# Substitutions in a minibinder against an Hcp1 family effector

The target is an Hcp1 family type VI secretion system effector from Winslowiella.

Target sequence: MNTDIYMKIDNIQGESQDANHKGWIKVSSFNWGATQPANINVGGGGGTGRVQYQDLQVHAEVDKATPAIMRYLSNGKHINKVELSACHASDGQIEYLRITLEEVLITGASYNGTSHTDKIGMSYKFQAAKVGQQYWELMANGGKGPETASGWHIKENRET

Starting minibinder sequence: SSEEEEEEEKEIAKTLKVYLKMMMQIVENFGPGSEQKFQMYAQQFQKNLAELKDKKEAKKFQKRLEKIEKMFEKVVKANQ

This is the structural model for those sequences.
Amino acid sequence: MNTDIYMKIDNIQGESQDANHKGWIKVSSFNWGATQPANINVGGGGGTGRVQYQDLQVHAEVDKATPAIMRYLSNGKHINKVELSACHASDGQIEYLRITLEEVLITGASYNGTSHTDKIGMSYKFQAAKVGQQYWELMANGGKGPETASGWHIKENRET
Amino acid sequence: SSEEEEEEEKEIAKTLKVYLKMMMQIVENFGPGSEQKFQMYAQQFQKNLAELKDKKEAKKFQKRLEKIEKMFEKVVKANQ
């Protein structure tokens, strides 16, 4: 079972023609996570055992979104929301994971090109002040199951 | 128009608030690369602050930045 991944950046158009992700950016891979520092500075105060979220790193191909992303990186303006959607590669593209970043800064962008491919790769990095995720299990009938969500998504008005 | 200018001012203020949150997060979670990242955010903050037409608000934002910069200075010292 394959996963298709799409990303939506507020006010930036990509090239996806997928029925459920028209105008999104097709993503080939992503890396995201959080850590809790184990060695707390017990003597100084300051840095604590607070959770740290890494930048969301996304790999995609150069498309019409790339110049706009580079513009935001250069001018330092914030983006209200970035959404990443992972879907089962089936009829209907059933979403099973959604990552939502809010109050977002673009912190990096890198071109990865070679003459032996017909597409130029991109790596984008995002840091956000608010993060959340939602998960849906695939039901036995092939339908989308009940939502499970992280705590900050609960602040948007729901508990699973 | 006046409505467009007001909206632009609101968006600039939002950008400035996001940078302050990010810089404060660095202060609270100091580690490798924190100084370079803090410096980069501070530079982008100042760049965007210069675009804010409301000079009374700009002065308030500058004072907030200076407070965070003093906190960061203390954290850097404590980790030397």

All structures and outcomes here come from computational prediction of the binding interface, not from measurement.

## Step 1: Y19R

With Y19R, the modelled interaction gets weaker. Like the tyrosine in the binder's first helix, arginine hydrogen-bonds to the backbone of target G76 and lies against G76 and L105. Elsewhere, new contacts form, but binder K37, K47 and N48 lose polar links to the target. A flexible, charged chain may fill this site less well than a rigid ring. The starting design remains the parent sequence.

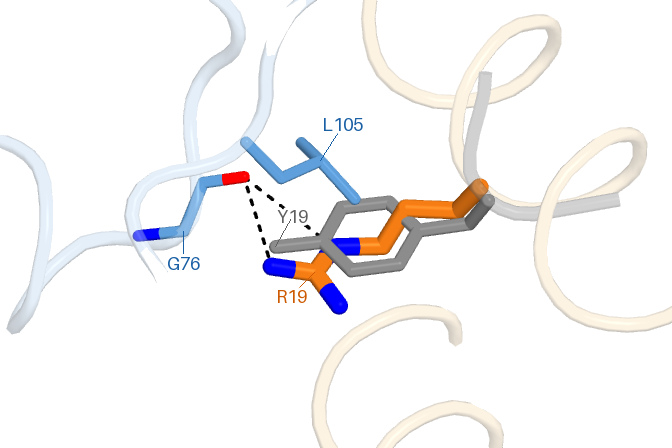
Y19R beside target G76 and L105, with the old side chain in gray, the new one in orange and target residues in blue. Only one of the repeated predictions is pictured each time, with dashes for its possible hydrogen bonds; some don't hold up in repeat predictions, and the text doesn't count them.

## Step 2: V18A

V18A comes out far behind in the prediction. The binder's valine, in the first helix, nestles against target H78, E103 and L105, whereas the alanine variant cannot be placed reliably on the target. A lone methyl group probably leaves too much of this site empty.

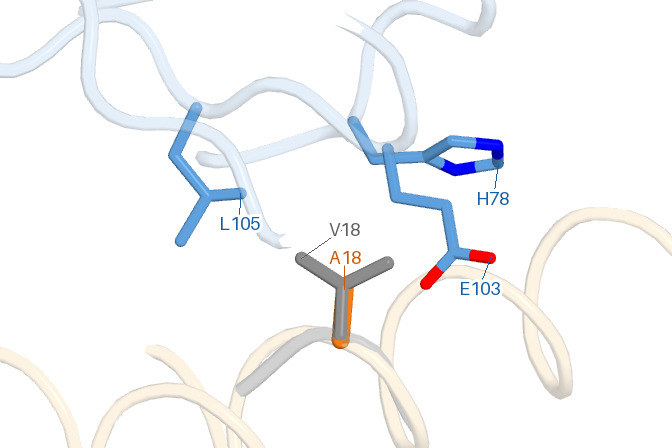
V18A, laid onto the parent's pose, with target H78, E103 and L105.

## Step 3: E9D

The prediction is essentially unchanged by E9D, which is not kept. Neither acid, early in the binder's first helix, makes lasting contact with the target. Binder K21 gains a contact with target K155, to no evident benefit.

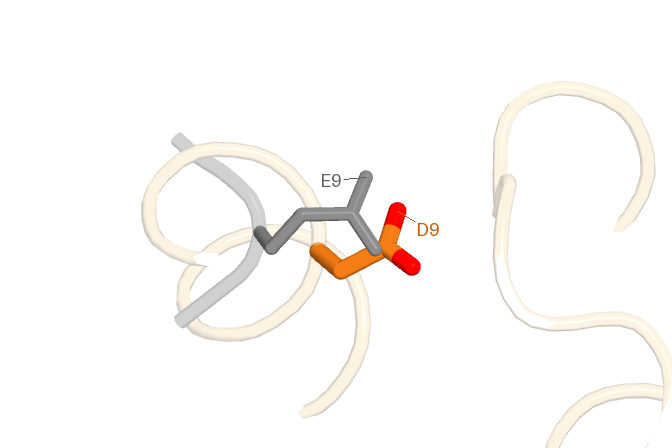
E9D, with no target residue close enough to be drawn.

## Step 4: E28S

E28S finishes level with the parent sequence in the prediction and is set aside. At the end of the binder's first helix, glutamate forms a salt bridge with target R50 and a backbone hydrogen bond with target T48. Serine only grazes R50, and binder N29 loses its hydrogen bond to target Q52. These links appear dispensable, perhaps because water competes for them.

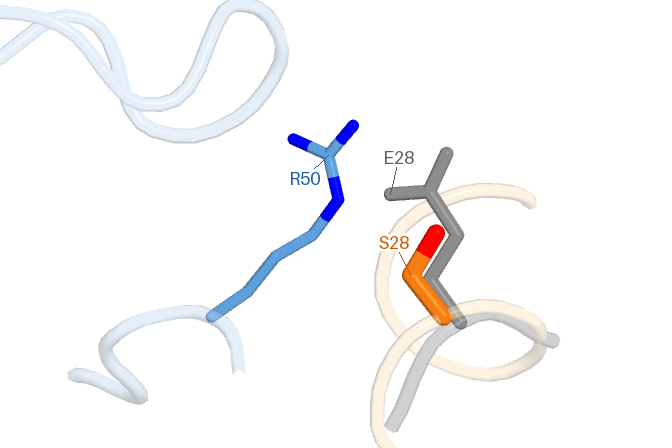
E28S beside target R50.

## Step 5: V18Y

The modelled interaction gets much weaker with V18Y. No dependable bound arrangement emerges, and the bulky ring probably cannot fit where valine meets target H78, E103 and L105. Together with the alanine result, this suggests a site with a narrow tolerance for size.

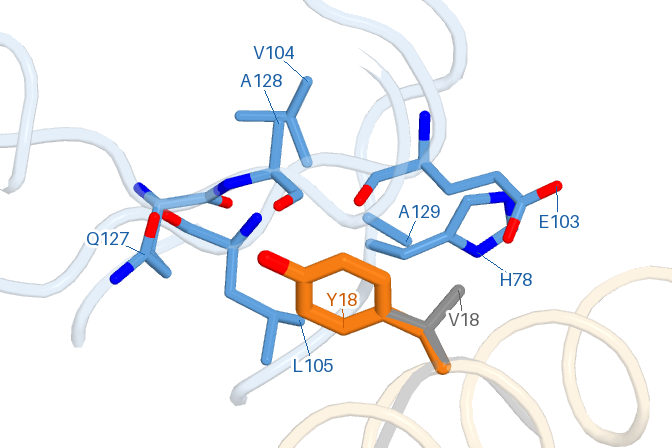
V18Y, laid onto the parent's pose, with surrounding target residues including H78, E103 and L105.

## Step 6: K37H

K37H falls behind the parent sequence in the prediction. Lysine reaches from the binder's second helix to form a salt bridge with target D55, while histidine makes no persistent target contact. Being shorter and mostly uncharged at neutral pH, histidine probably lacks both the reach and the charge for this pairing.

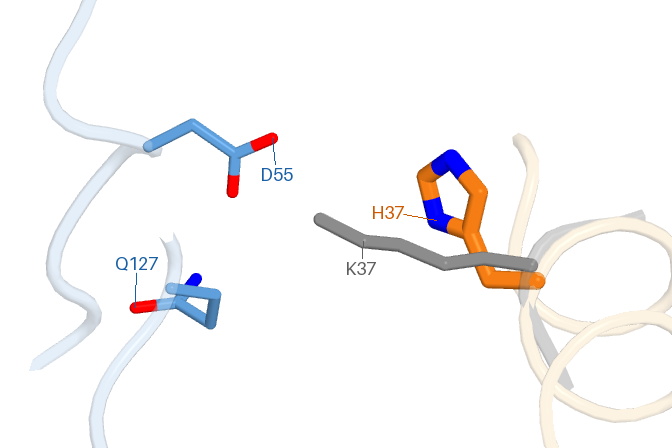
K37H near target D55 and Q127.

## Step 7: Y19F

Y19F makes the modelled interaction much weaker, leaving the binder's placement uncertain. Phenylalanine keeps the ring but lacks the hydroxyl with which tyrosine bonds to the backbone of target G76. Arginine preserves that bond and costs less, so a hydrogen-bond donor seems especially important here, with tyrosine supplying a suitable shape as well.

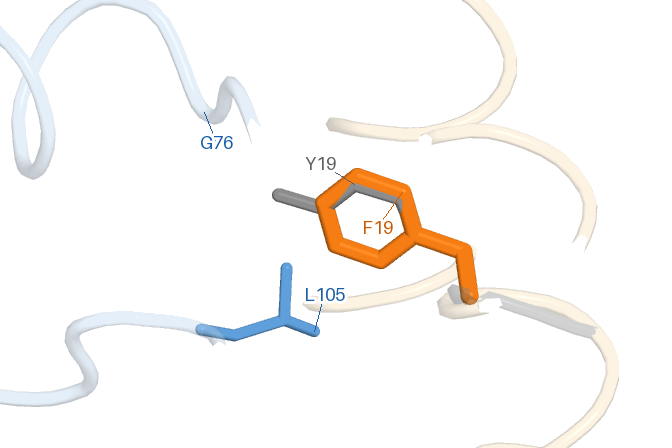
Y19F, laid onto the parent's pose, with target G76 and L105.

## Step 8: Y41Q

With Y41Q, the design lands far behind in the prediction. The tyrosine in the binder's second helix rests against L105, on a target strand. Glutamine gives up that contact and hydrogen-bonds to target Q127, while binder N29 loses its bond to target Q52. The new polar link is apparently a poor exchange for covering a hydrophobic leucine.

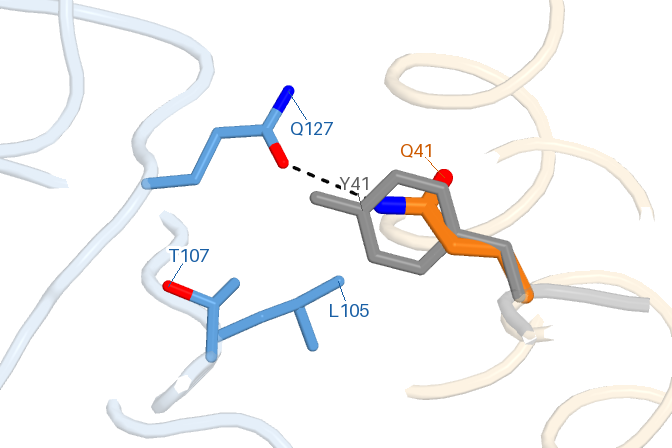
Y41Q with target L105, T107 and Q127.

## Step 9: T15H

A large weakening of the modelled interaction follows T15H. Threonine, in the binder's first helix, sits against target K77 and hydrogen-bonds to both the backbone and the side chain of target H78. The histidine variant has no trustworthy placement. Its larger ring probably crowds this loop and cannot reproduce the hydroxyl's geometry.

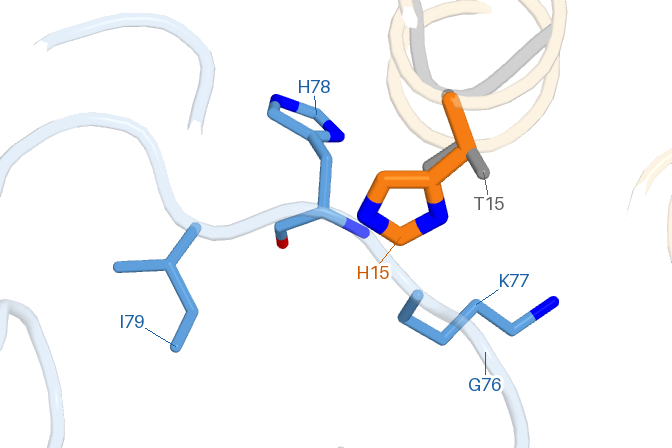
T15H, laid onto the parent's pose, with target G76, K77, H78 and I79.

## Step 10: E28Q

E28Q leaves the modelled interaction about as strong as before. Glutamine still leans on target R50, but the salt bridge and the backbone bond to target T48 disappear. Since its size is close to glutamate's, the result suggests that the charge contributes little.

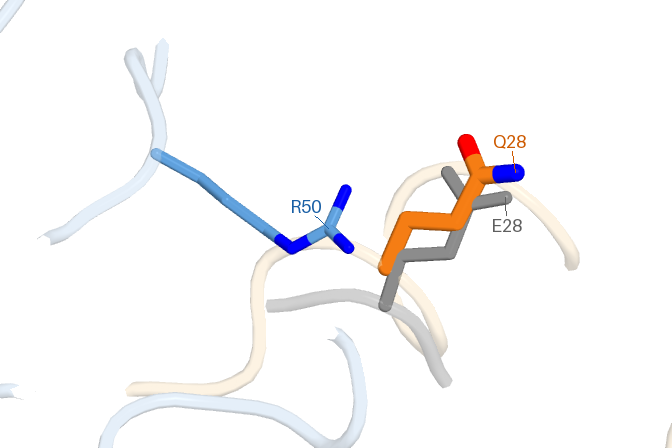
E28Q beside target R50.

## Step 11: E28N

The prediction also holds steady with E28N. The shorter amide stays in contact with target R50 without glutamate's polar links, so side-chain length seems to matter little too. No substitution has been kept, and the starting design is still the parent sequence.

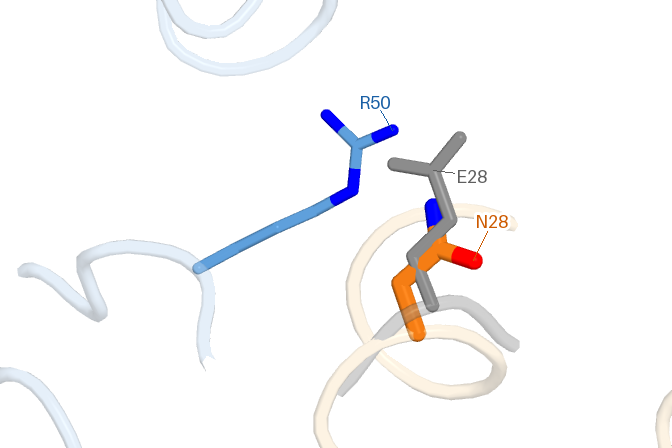
E28N beside target R50.

## Step 12: Q44N

Q44N comes out ahead in the prediction and is carried forward. Glutamine, in the binder's second helix, only skims target L73 through G76, whereas asparagine settles against G76. Other contacts appear as well: binder M40 meets target T107, binder K21 meets target K155, and binder K14 hydrogen-bonds to target N80. Glycine leaves its backbone exposed, and the shorter amide may let the helix sit more snugly against it.

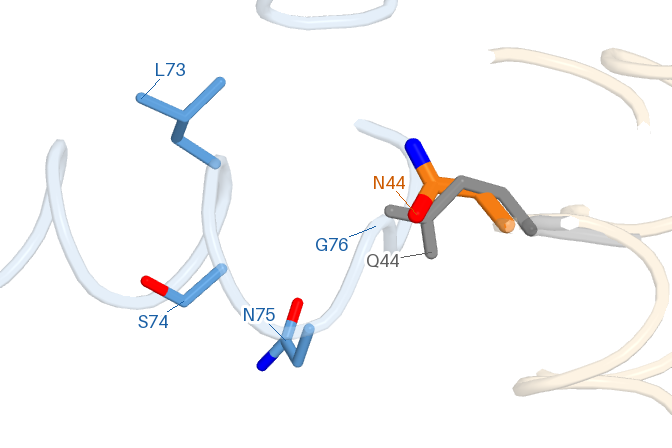
Q44N with target L73, S74, N75 and G76.

## Step 13: K37R

Adding K37R makes the modelled interaction stronger, and Q44N+K37R becomes the parent sequence. Arginine retains lysine's salt bridge with target D55 and also lies against target T107. Binder E28 gains a salt bridge with target K155, and binder N48 a hydrogen bond to the backbone of target G76. Across histidine, lysine and arginine, the likely explanation is that this position needs a long, positive side chain, with arginine's broad tip adding contact surface.

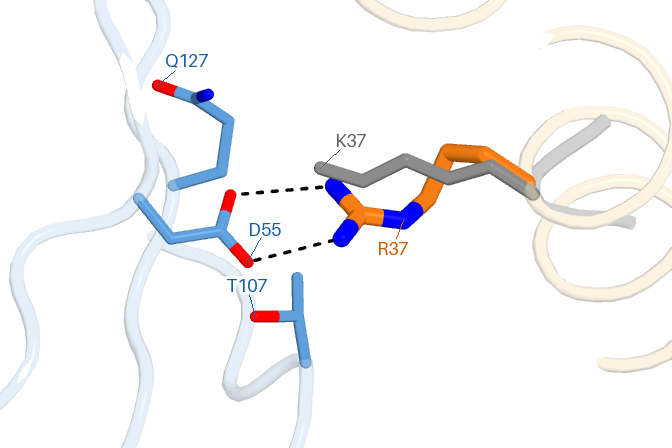
K37R with target D55, T107 and Q127.

## Step 14: Q25M

Q25M neither gains nor loses appreciably in the prediction, so it is dropped. Glutamine, in the binder's first helix, merely brushes target A128, A129, I154 and K155, while methionine makes fuller contact with A129, I154 and K155. The contacts do not explain why this added hydrophobic packing brings no benefit.

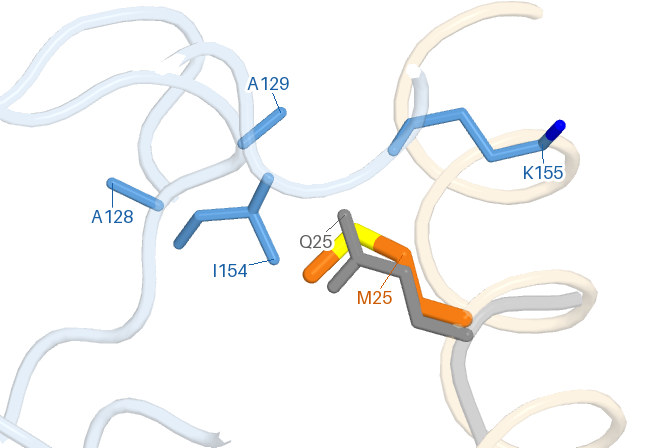
Q25M with target A128, A129, I154 and K155.

## Step 15: E11D

With E11D, the modelled interaction stays much the same, and the parent sequence stands. Glutamate, in the binder's first helix, lies at the fringe of target H78, and aspartate is similarly marginal to target K77 and H78. Binder N48 loses its bond to target G76 without evident cost, suggesting that this bond is not the main source of the K37R gain.

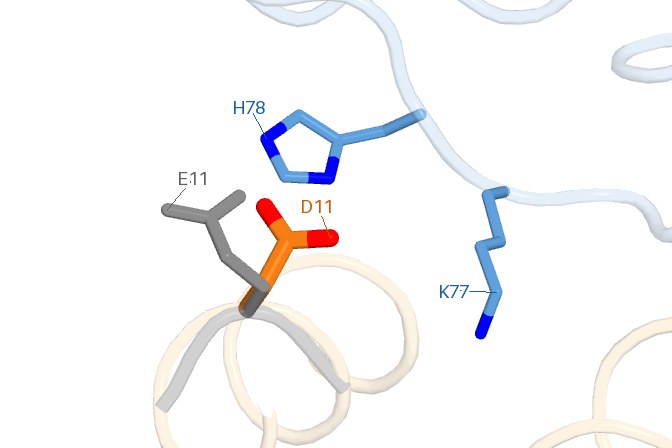
E11D near target K77 and H78.

## Step 16: K47M

K47M draws even with the parent sequence in the prediction and is not adopted. Lysine, in the binder's second helix, rests against target N75 and hydrogen-bonds to the backbone of target S74. Methionine keeps only the N75 contact, and the links from binder E28 to target K155 and from binder N48 to target G76 also lapse. A long, uncharged chain seems sufficient here.

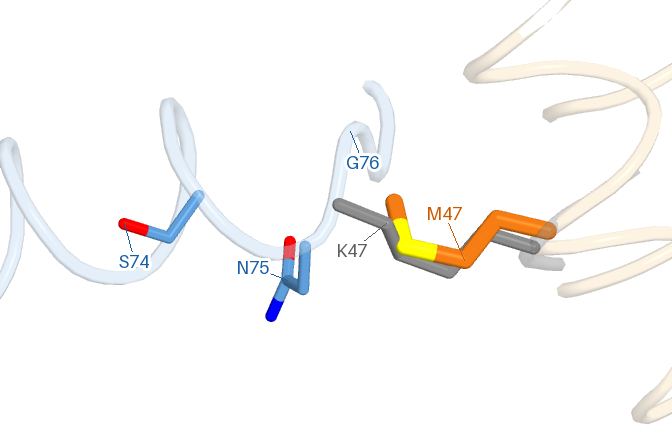
K47M with target S74, N75 and G76.

## Step 17: E28D

No appreciable change in the modelled interaction accompanies E28D, which is not retained. Aspartate keeps the contact and salt bridge with target R50 but loses glutamate's bridge to target K155. As with serine and the amides, the position appears tolerant of differences in length and charge.

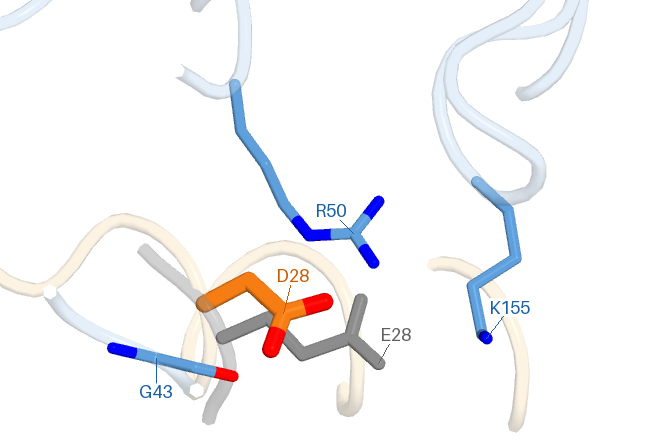
E28D with target G43, R50 and K155.

## The resulting design

The best design is Q44N+K37R, which comes out ahead of the starting design in the prediction and has a confidently modelled interface.

Final minibinder sequence: SSEEEEEEEKEIAKTLKVYLKMMMQIVENFGPGSEQRFQMYAQNFQKNLAELKDKKEAKKFQKRLEKIEKMFEKVVKANQ

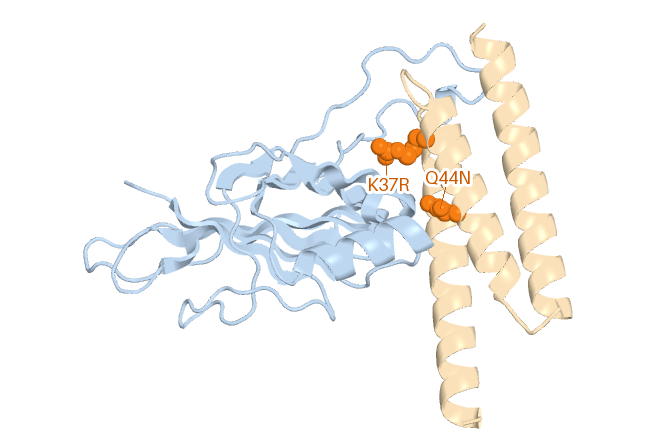
The whole final complex, with the target in pale blue, the binder in pale orange and the N44 and R37 side chains as orange spheres.

## What the target wants from a binder

The predictions favor a close fit around the target's G76–H78 loop and L105. On the binder, this means a small hydroxyl-bearing threonine at 15, a compact hydrophobic valine at 18, a tyrosine at 19 that can hydrogen-bond to the target backbone, and a tyrosine ring at 41 over the leucine. The predicted gains come from a short amide at 44, against target G76, and arginine at 37, spanning target D55 and T107. Binder K21, M22, N48 and E51 also contact the target, but their importance is untested.

The predictions disfavor a bulky ring at binder position 15, a much smaller or larger residue at 18, loss of the hydroxyl or ring at 19, a short and largely neutral residue at 37, and an amide in place of the ring at 41. Binder positions 9, 11, 25, 28 and 47 tolerate the substitutions tried, so a contact seen in a model, even a salt bridge, need not add to the predicted binding strength.